Engineer: The starting design is a nanobody against a DUF1636 domain-containing protein from Alphaproteobacteria.

Target: MTAACMQGCTRSVALSVRAPGKMAYLFGETGIADVVDIVTFIEMYSASPDGDLADARPLGQLRFKAIARIPA

Nanobody: QVQLQESGGGLVQAGGSLRLSCAASGGTSSDYTMAWFRQAPGKAREFAAGIAASDSYTDYEDSVKGRFTISRDNAKNTMYLQMNSLKPEDTAVYYCAASSWDIRSRIRSEDYYDYWGKGTQVTVSS

In silico complex, binder last:
Amino acid sequence: MTAACMQGCTRSVALSVRAPGKMAYLFGETGIADVVDIVTFIEMYSASPDGDLADARPLGQLRFKAIARIPA
Amino acid sequence: QVQLQESGGGLVQAGGSLRLSCAASGGTSSDYTMAWFRQAPGKAREFAAGIAASDSYTDYEDSVKGRFTISRDNAKNTMYLQMNSLKPEDTAVYYCAASSWDIRSRIRSEDYYDYWGKGTQVTVSS
Repeated sequence: MTAACMQGCTRSVALSVRAPGKMAYLFGETGIADVVDIVTFIEMYSASPDGDLADARPLGQLRFKAIARIPA
Repeated sequence: QVQLQESGGGLVQAGGSLRLSCAASGGTSSDYTMAWFRQAPGKAREFAAGIAASDSYTDYEDSVKGRFTISRDNAKNTMYLQMNSLKPEDTAVYYCAASSWDIRSRIRSEDYYDYWGKGTQVTVSS
């Protein structure tokens, strides 16, 4: 599983999360206010065999920052 | 886990109007991007109209623009499709769909939606 912060985490950044055989996710405009929700996402993603998270409600505001869900 | 139930379909003469309802249960409708898709006989299911989470954005397929209006009543946990100036070409099974993700570039894509109703038939006669 790979997650990358392309800018400093104290500013708005793009976040890409992917793993072999799993759905890939791209989030935009993430910042320090999203850290708790990003941790929740990583936990859910890690527990998901295909990475396809149908219920995004536990992610709070992060689900509104998703740019793409990309099938494996 | 949201469940969706459509209602309001039926037979109507061309030029008439119908309002479809999609009642949500097991979830709060304003948390979801929701859409109407329709499937005419012998055709693939196609996007008709969509409304983003918290009613922040609406989108319409070109052939229904100006005639169909999508809306949501959060107090009733229900999405609506007001269909005016109906044509025989609007005859289809209409499906309500929902996604807990809010990706505007994907609002028209069938595979974006994780939750679906069973559909309601709309028949427009000459």

How does it sit?

Analyst: Structures and outcomes here are all computed, and no experiment confirms them. Numbering is sequential along each chain, not an antibody scheme. CDR3 dominates: its W101 nestles among target Y25, F27, F41, L59 and their neighbours, I103 lies along target A66 to R69, and D114 pairs with target R69, close to the like-charged target D52. In CDR1, D31 and Y32 reach target R63 and R57, respectively.

Engineer: What does S100Y/I103F do to the nanobody?

Analyst: The predicted effect is positive, making it the incumbent, or running best. S100 hydrogen-bonds to the target backbone at A54 and A56. Y100 gives that up but packs against and hydrogen-bonds to target R57, as suits a polar ring beside arginine. F103 keeps target A66 and R69, and binder Y112 gains packing on target A68 and R69. Neither substitution can take sole credit.

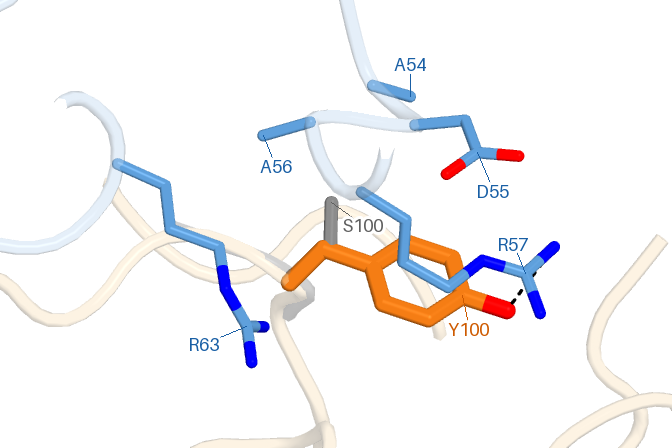
S100Y beside target A54, A56 and R57, with the old side chain gray, the new orange and target residues blue. Here and below, any dashes link polar atoms that lie close in one sampled model; the description keeps to bonds found in a majority of the models.

Engineer: Building on that, D102E/Y112F?

Analyst: It comes out behind in the prediction. D102 rests against target F64, while Y112 packs on and hydrogen-bonds to target R69. The mutant has no reliable placement, so neither the longer acid nor the missing hydroxyl can be singled out.

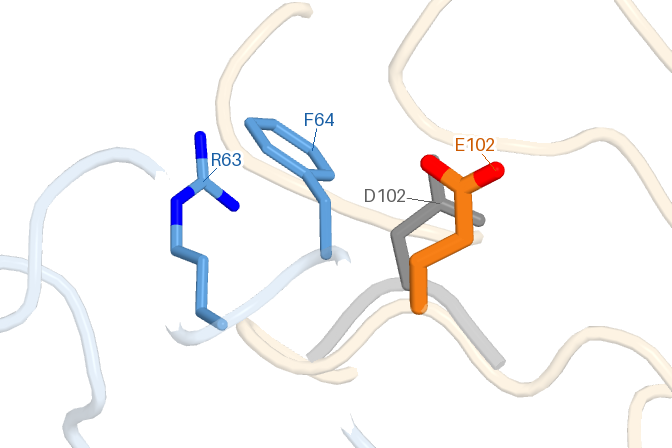
D102E with target R63 and F64.

Engineer: And Y100N/Y115M?

Analyst: This mutant is predicted to bind far more weakly, and its position is uncertain. Y115 only grazes the target, so I suspect the loss of the Y100 ring against target R57.

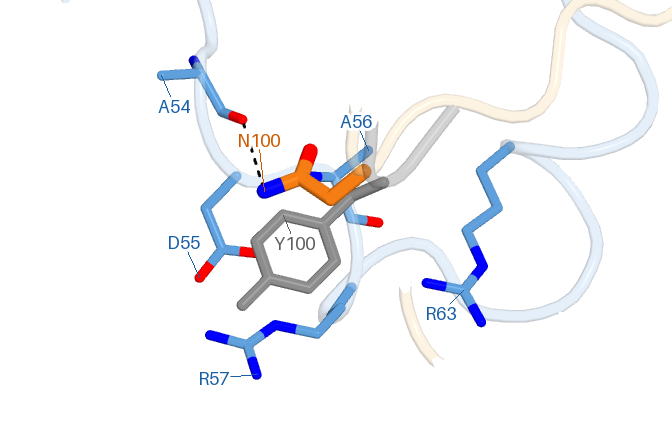
Y100N near target D55, A56 and R57.

Engineer: How about Y100S/S105Y?

Analyst: The pair is expected to hurt. Serine regains its bonds to the backbone of target A54 and A56 but leaves R57. Binder position 105 makes no lasting contact before or after, so the added ring offers no evident compensation.

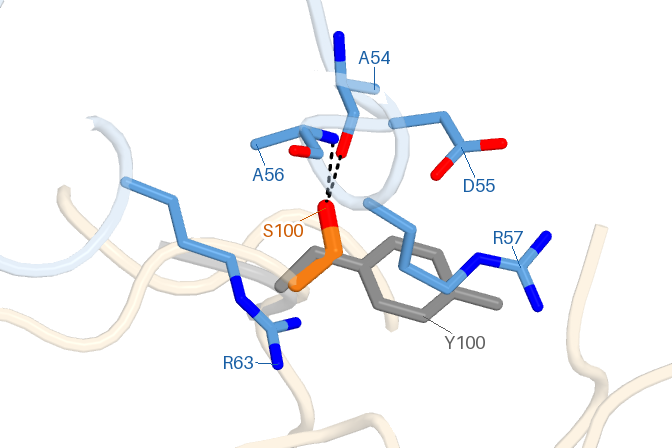
Y100S alongside target A54, A56 and R57.

Engineer: What of S99N/Y100S?

Analyst: The predicted effect is strongly negative, with no trustworthy pose. S99 has no stable target contact to lose. Asparagine might disturb the loop's shape, but the contacts don't explain a drop this large.

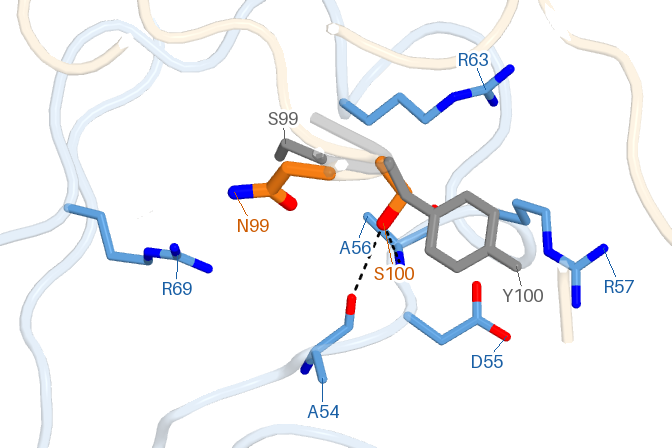
S99N/Y100S with target A54 to R57.

Engineer: Y100Q/Y113D?

Analyst: It is predicted to bind more weakly. Q100 stays against target D55 and A56 but misses R57, and D113 loses the tyrosine's faint touch on target R69. Binder W101 also drops its hydrogen bond to the backbone of target L53, suggesting a less settled loop.

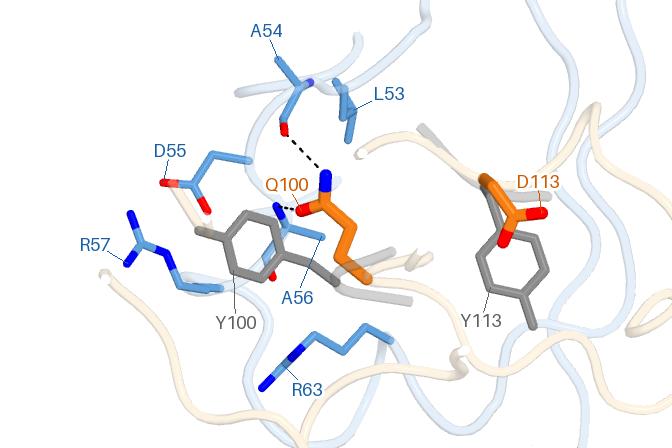
Y100Q/Y113D near target L53, A56 and R57.

Engineer: Where does Y100S/Y112F land?

Analyst: Behind the incumbent in the prediction. S100 again lacks target R57. F112 only brushes target R69, without the tyrosine's packing or hydrogen bonds, so a polar group on this ring may help position it.

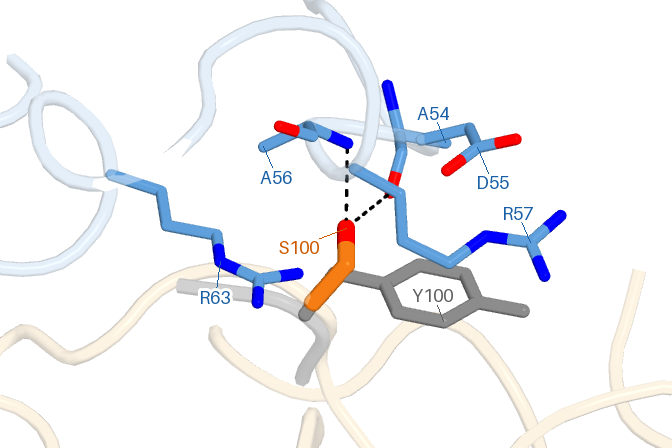
Y100S next to target A54, A56 and R57.

Engineer: What happens with F103L/Y113L?

Analyst: The prediction is essentially unchanged, so the incumbent stays. Leucine covers target A66 and R69 as phenylalanine does, and position 113 has little contact to lose. In this setting, a nonaromatic hydrophobe seems adequate at 103.

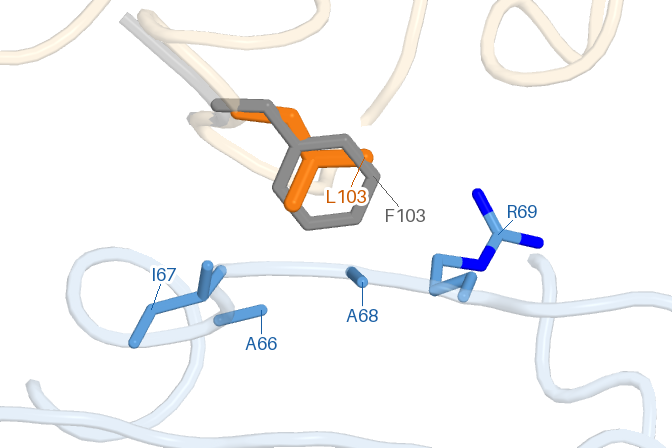
F103L against target A66 to R69.

Engineer: And Y100I/F103D?

Analyst: It is expected to hurt badly, and no dependable pose emerges. Isoleucine cannot offer tyrosine's hydrogen bond to target R57, and aspartate puts a charge where a ring covers target A66. Either could be costly.

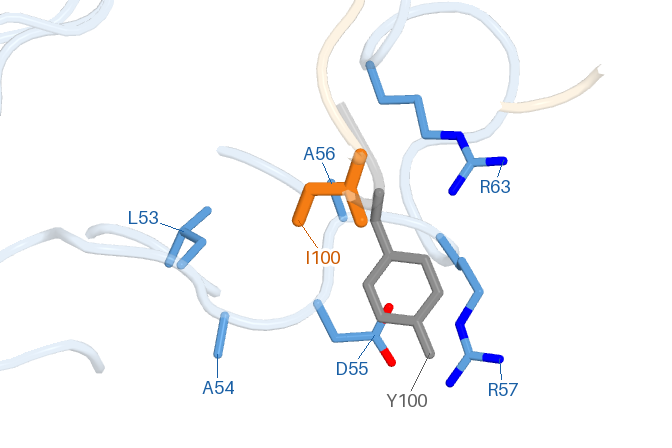
Y100I with target D55, A56 and R57.

Engineer: How does Y100S/D102E fare?

Analyst: It comes out about level in the prediction and isn't adopted. S100 swaps target R57 for backbone bonds, while E102 preserves the aspartate's packing on target F64 and main-chain bond to R63. Tyrosine is therefore not indispensable at 100, though the contacts don't show why this pairing tolerates serine.

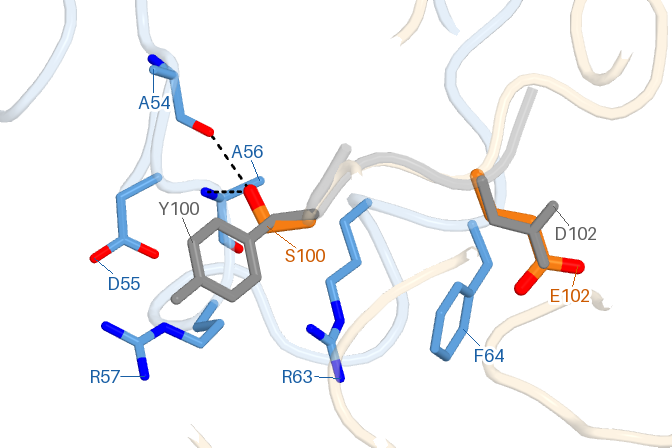
Y100S/D102E beside target A54, A56, R63 and F64.

Engineer: G26K/Y100H?

Analyst: The predicted effect is negative. H100 still packs along target D55 to R57 but lacks the hydrogen bond to R57. In CDR1, G26 skims that same arginine, whereas K26 finds no steady partner, perhaps because like charges repel.

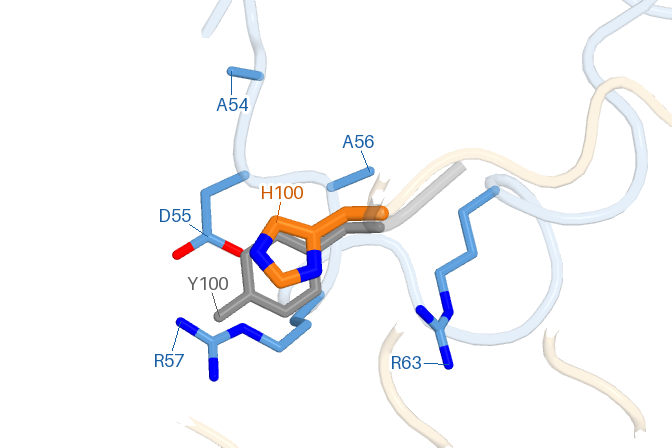
Y100H by target A54 to R57.

Engineer: What about R106M/Y112H?

Analyst: This mutant is predicted to bind more tightly and becomes the incumbent. R106 hardly reaches the target, whereas M106 packs on target A68, plausibly because an uncharged, greasy chain suits an alanine next to an arginine. H112 retains the packing on target A68 and R69 and a hydrogen bond to the R69 backbone, which fits a preference for a polar ring. Their separate shares are unknown.

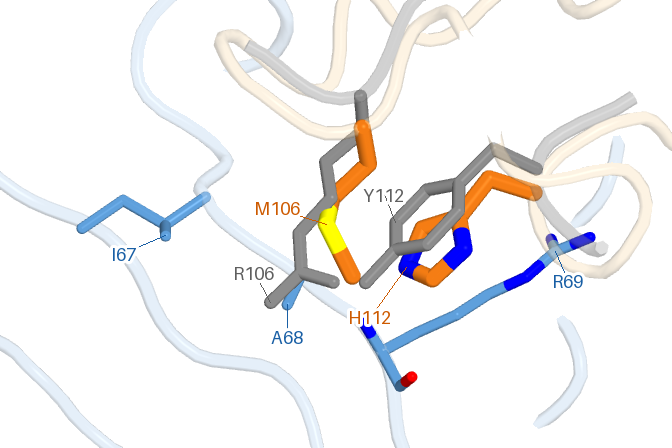
R106M/Y112H along target I67, A68 and R69.

Engineer: From there, W101V/D114M?

Analyst: It falls far behind in the prediction, with no convincing placement. Valine is probably too small for the hydrophobic pocket that tryptophan fills among target Y25, F27, F41 and L59. Methionine also removes the salt bridge to target R69, so the blame may be shared.

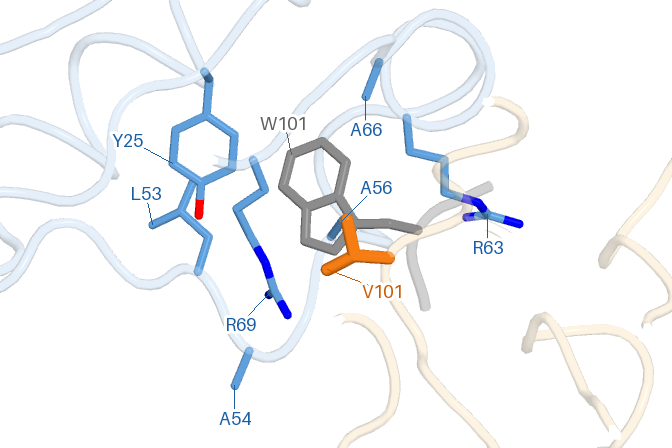
W101V near target Y25, L53, A56 and A66.

Engineer: And G26A/D114R?

Analyst: The pair is expected to help, and it takes over as incumbent. Position 114 lies between opposite charges: aspartate pairs with target R69 and sits near D52, while arginine pairs with D52 and sits near R69. Elsewhere, binder F103 reaches target Y25, and binder R104 and S105 gain main-chain bonds to target I67, though some contacts with target A56 and R63 go. A26 has no steady contact, so I infer, without proof, that the charge reversal reseats the loop.

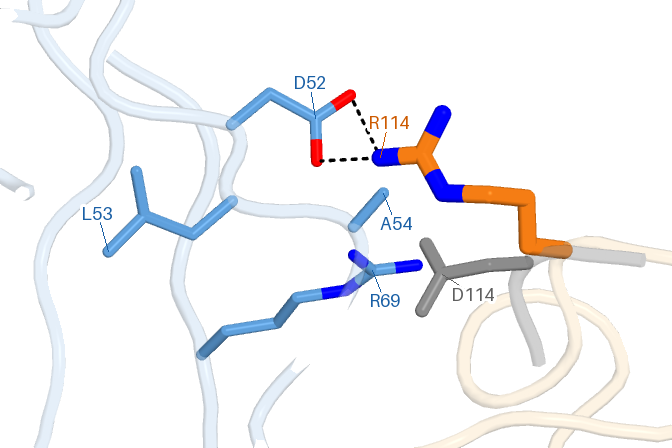
D114R with target D52, A54 and R69.

Engineer: What does S30R/F103L do?

Analyst: The predicted effect is sharply negative. Position 30 only grazes target R63 either way. L103 keeps target A66 to R69 but loses Y25, and binder R104 loses its salt bridge to target E29 and its main-chain bonds. Leucine is tolerated earlier, so the ring may matter more now that it reaches Y25, or the added arginine may be responsible.

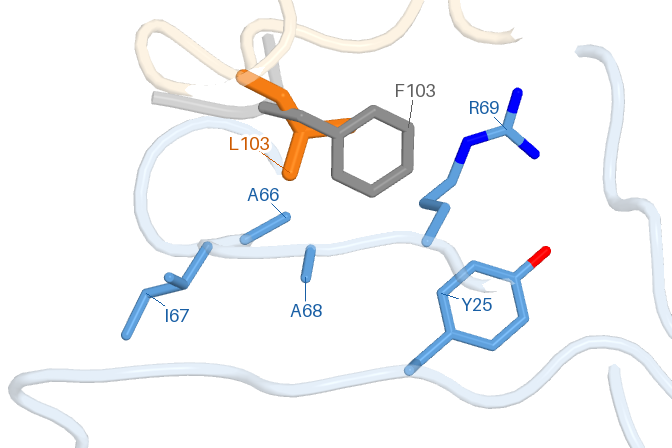
F103L beside target Y25 and A66 to R69.

Engineer: How about G27D/R104L?

Analyst: The predicted effect is neutral, and the incumbent stands. Binder D27 gains a salt bridge to target R57, while L104 gives up the one to target E29; these may cancel. Main-chain bonds from 104 to target A66 and I67 survive the change of side chain.

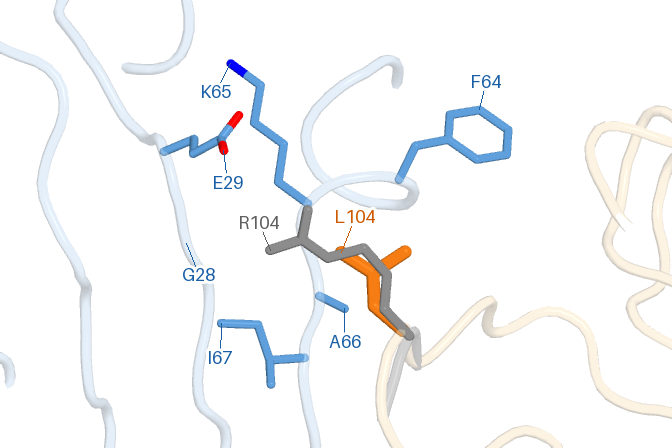
R104L near target E29, A66 and I67.

Engineer: Y100Q/M106Y?

Analyst: It is predicted to bind much more weakly, and the pose is unreliable. Glutamine replaces the ring against target R57, and tyrosine may be too bulky where methionine lies on target A68 and R69.

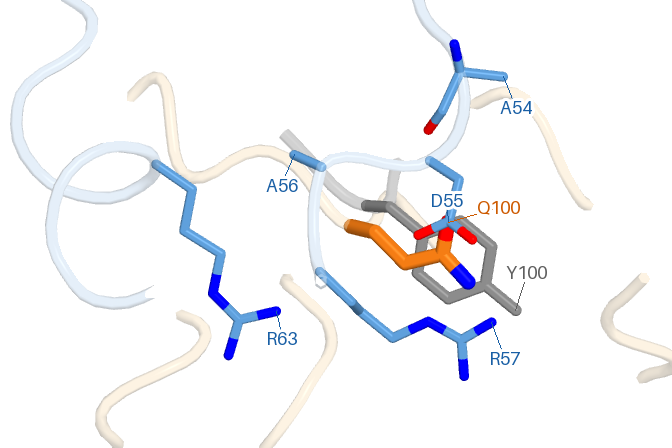
Y100Q alongside target D55, R57 and R63.

Engineer: What of Y100N/F103N?

Analyst: This one comes out well behind in the prediction and cannot be placed with confidence. Small amides replace both rings, probably leaving too little surface to cover target R57 on one side and Y25 and A66 to R69 on the other.

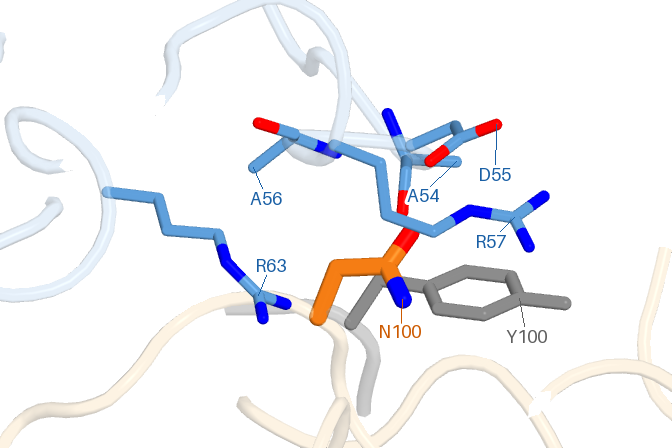
Y100N with target D55, R57 and R63.

Engineer: And Y100I/R104K?

Analyst: It is expected to hurt severely, again without a credible pose. Lysine keeps the charge facing target E29, and even leucine at 104 appears in a neutral mutant. That points toward isoleucine at 100, branched and unable to hydrogen-bond through its side chain, although it isn't isolated.

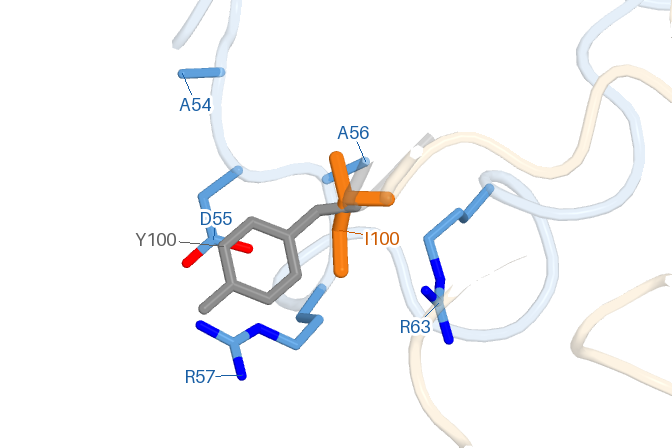
Y100I next to target D55, R57 and R63.

Engineer: Which design is best overall?

Analyst: The one carrying G26A/S100Y/I103F/R106M/Y112H/D114R. It is predicted to bind far more tightly than the start, with moderate confidence in the interface.

Its sequence: QVQLQESGGGLVQAGGSLRLSCAASAGTSSDYTMAWFRQAPGKAREFAAGIAASDSYTDYEDSVKGRFTISRDNAKNTMYLQMNSLKPEDTAVYYCAASYWDFRSMIRSEDHYRYWGKGTQVTVSS

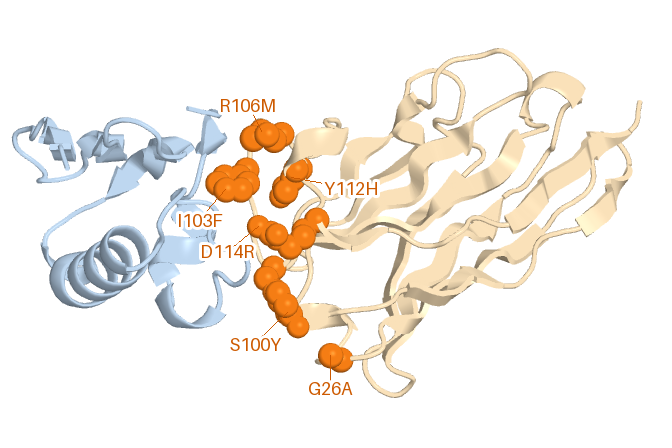
The whole final complex, with the target pale blue, the binder pale orange and side chains that differ from the start as orange spheres.

Engineer: So what does this target want from a binder?

Analyst: The predictions favor a CDR3 with tryptophan at 101, filling the pocket of target Y25, F27, F41 and L59. Tyrosine at 100 engages target R57, and phenylalanine at 103 spans target Y25 and A66 to R69. The binder's main chain at 104 and 105 bonds to the target's at A66 and I67, methionine at 106 covers target A68, and arginine at 114 pairs with target D52. Histidine or tyrosine fares better than phenylalanine at 112, although H112 is not among the final design's main contacts.

They disfavor shrinking 101, small polar or charged residues at 103, and most replacements of Y100, with serine tolerated only alongside E102. Mutants adding positive charge to CDR1, near target R57 and R63, also fall behind. Because the substitutions come in pairs, each single-position preference remains an inference.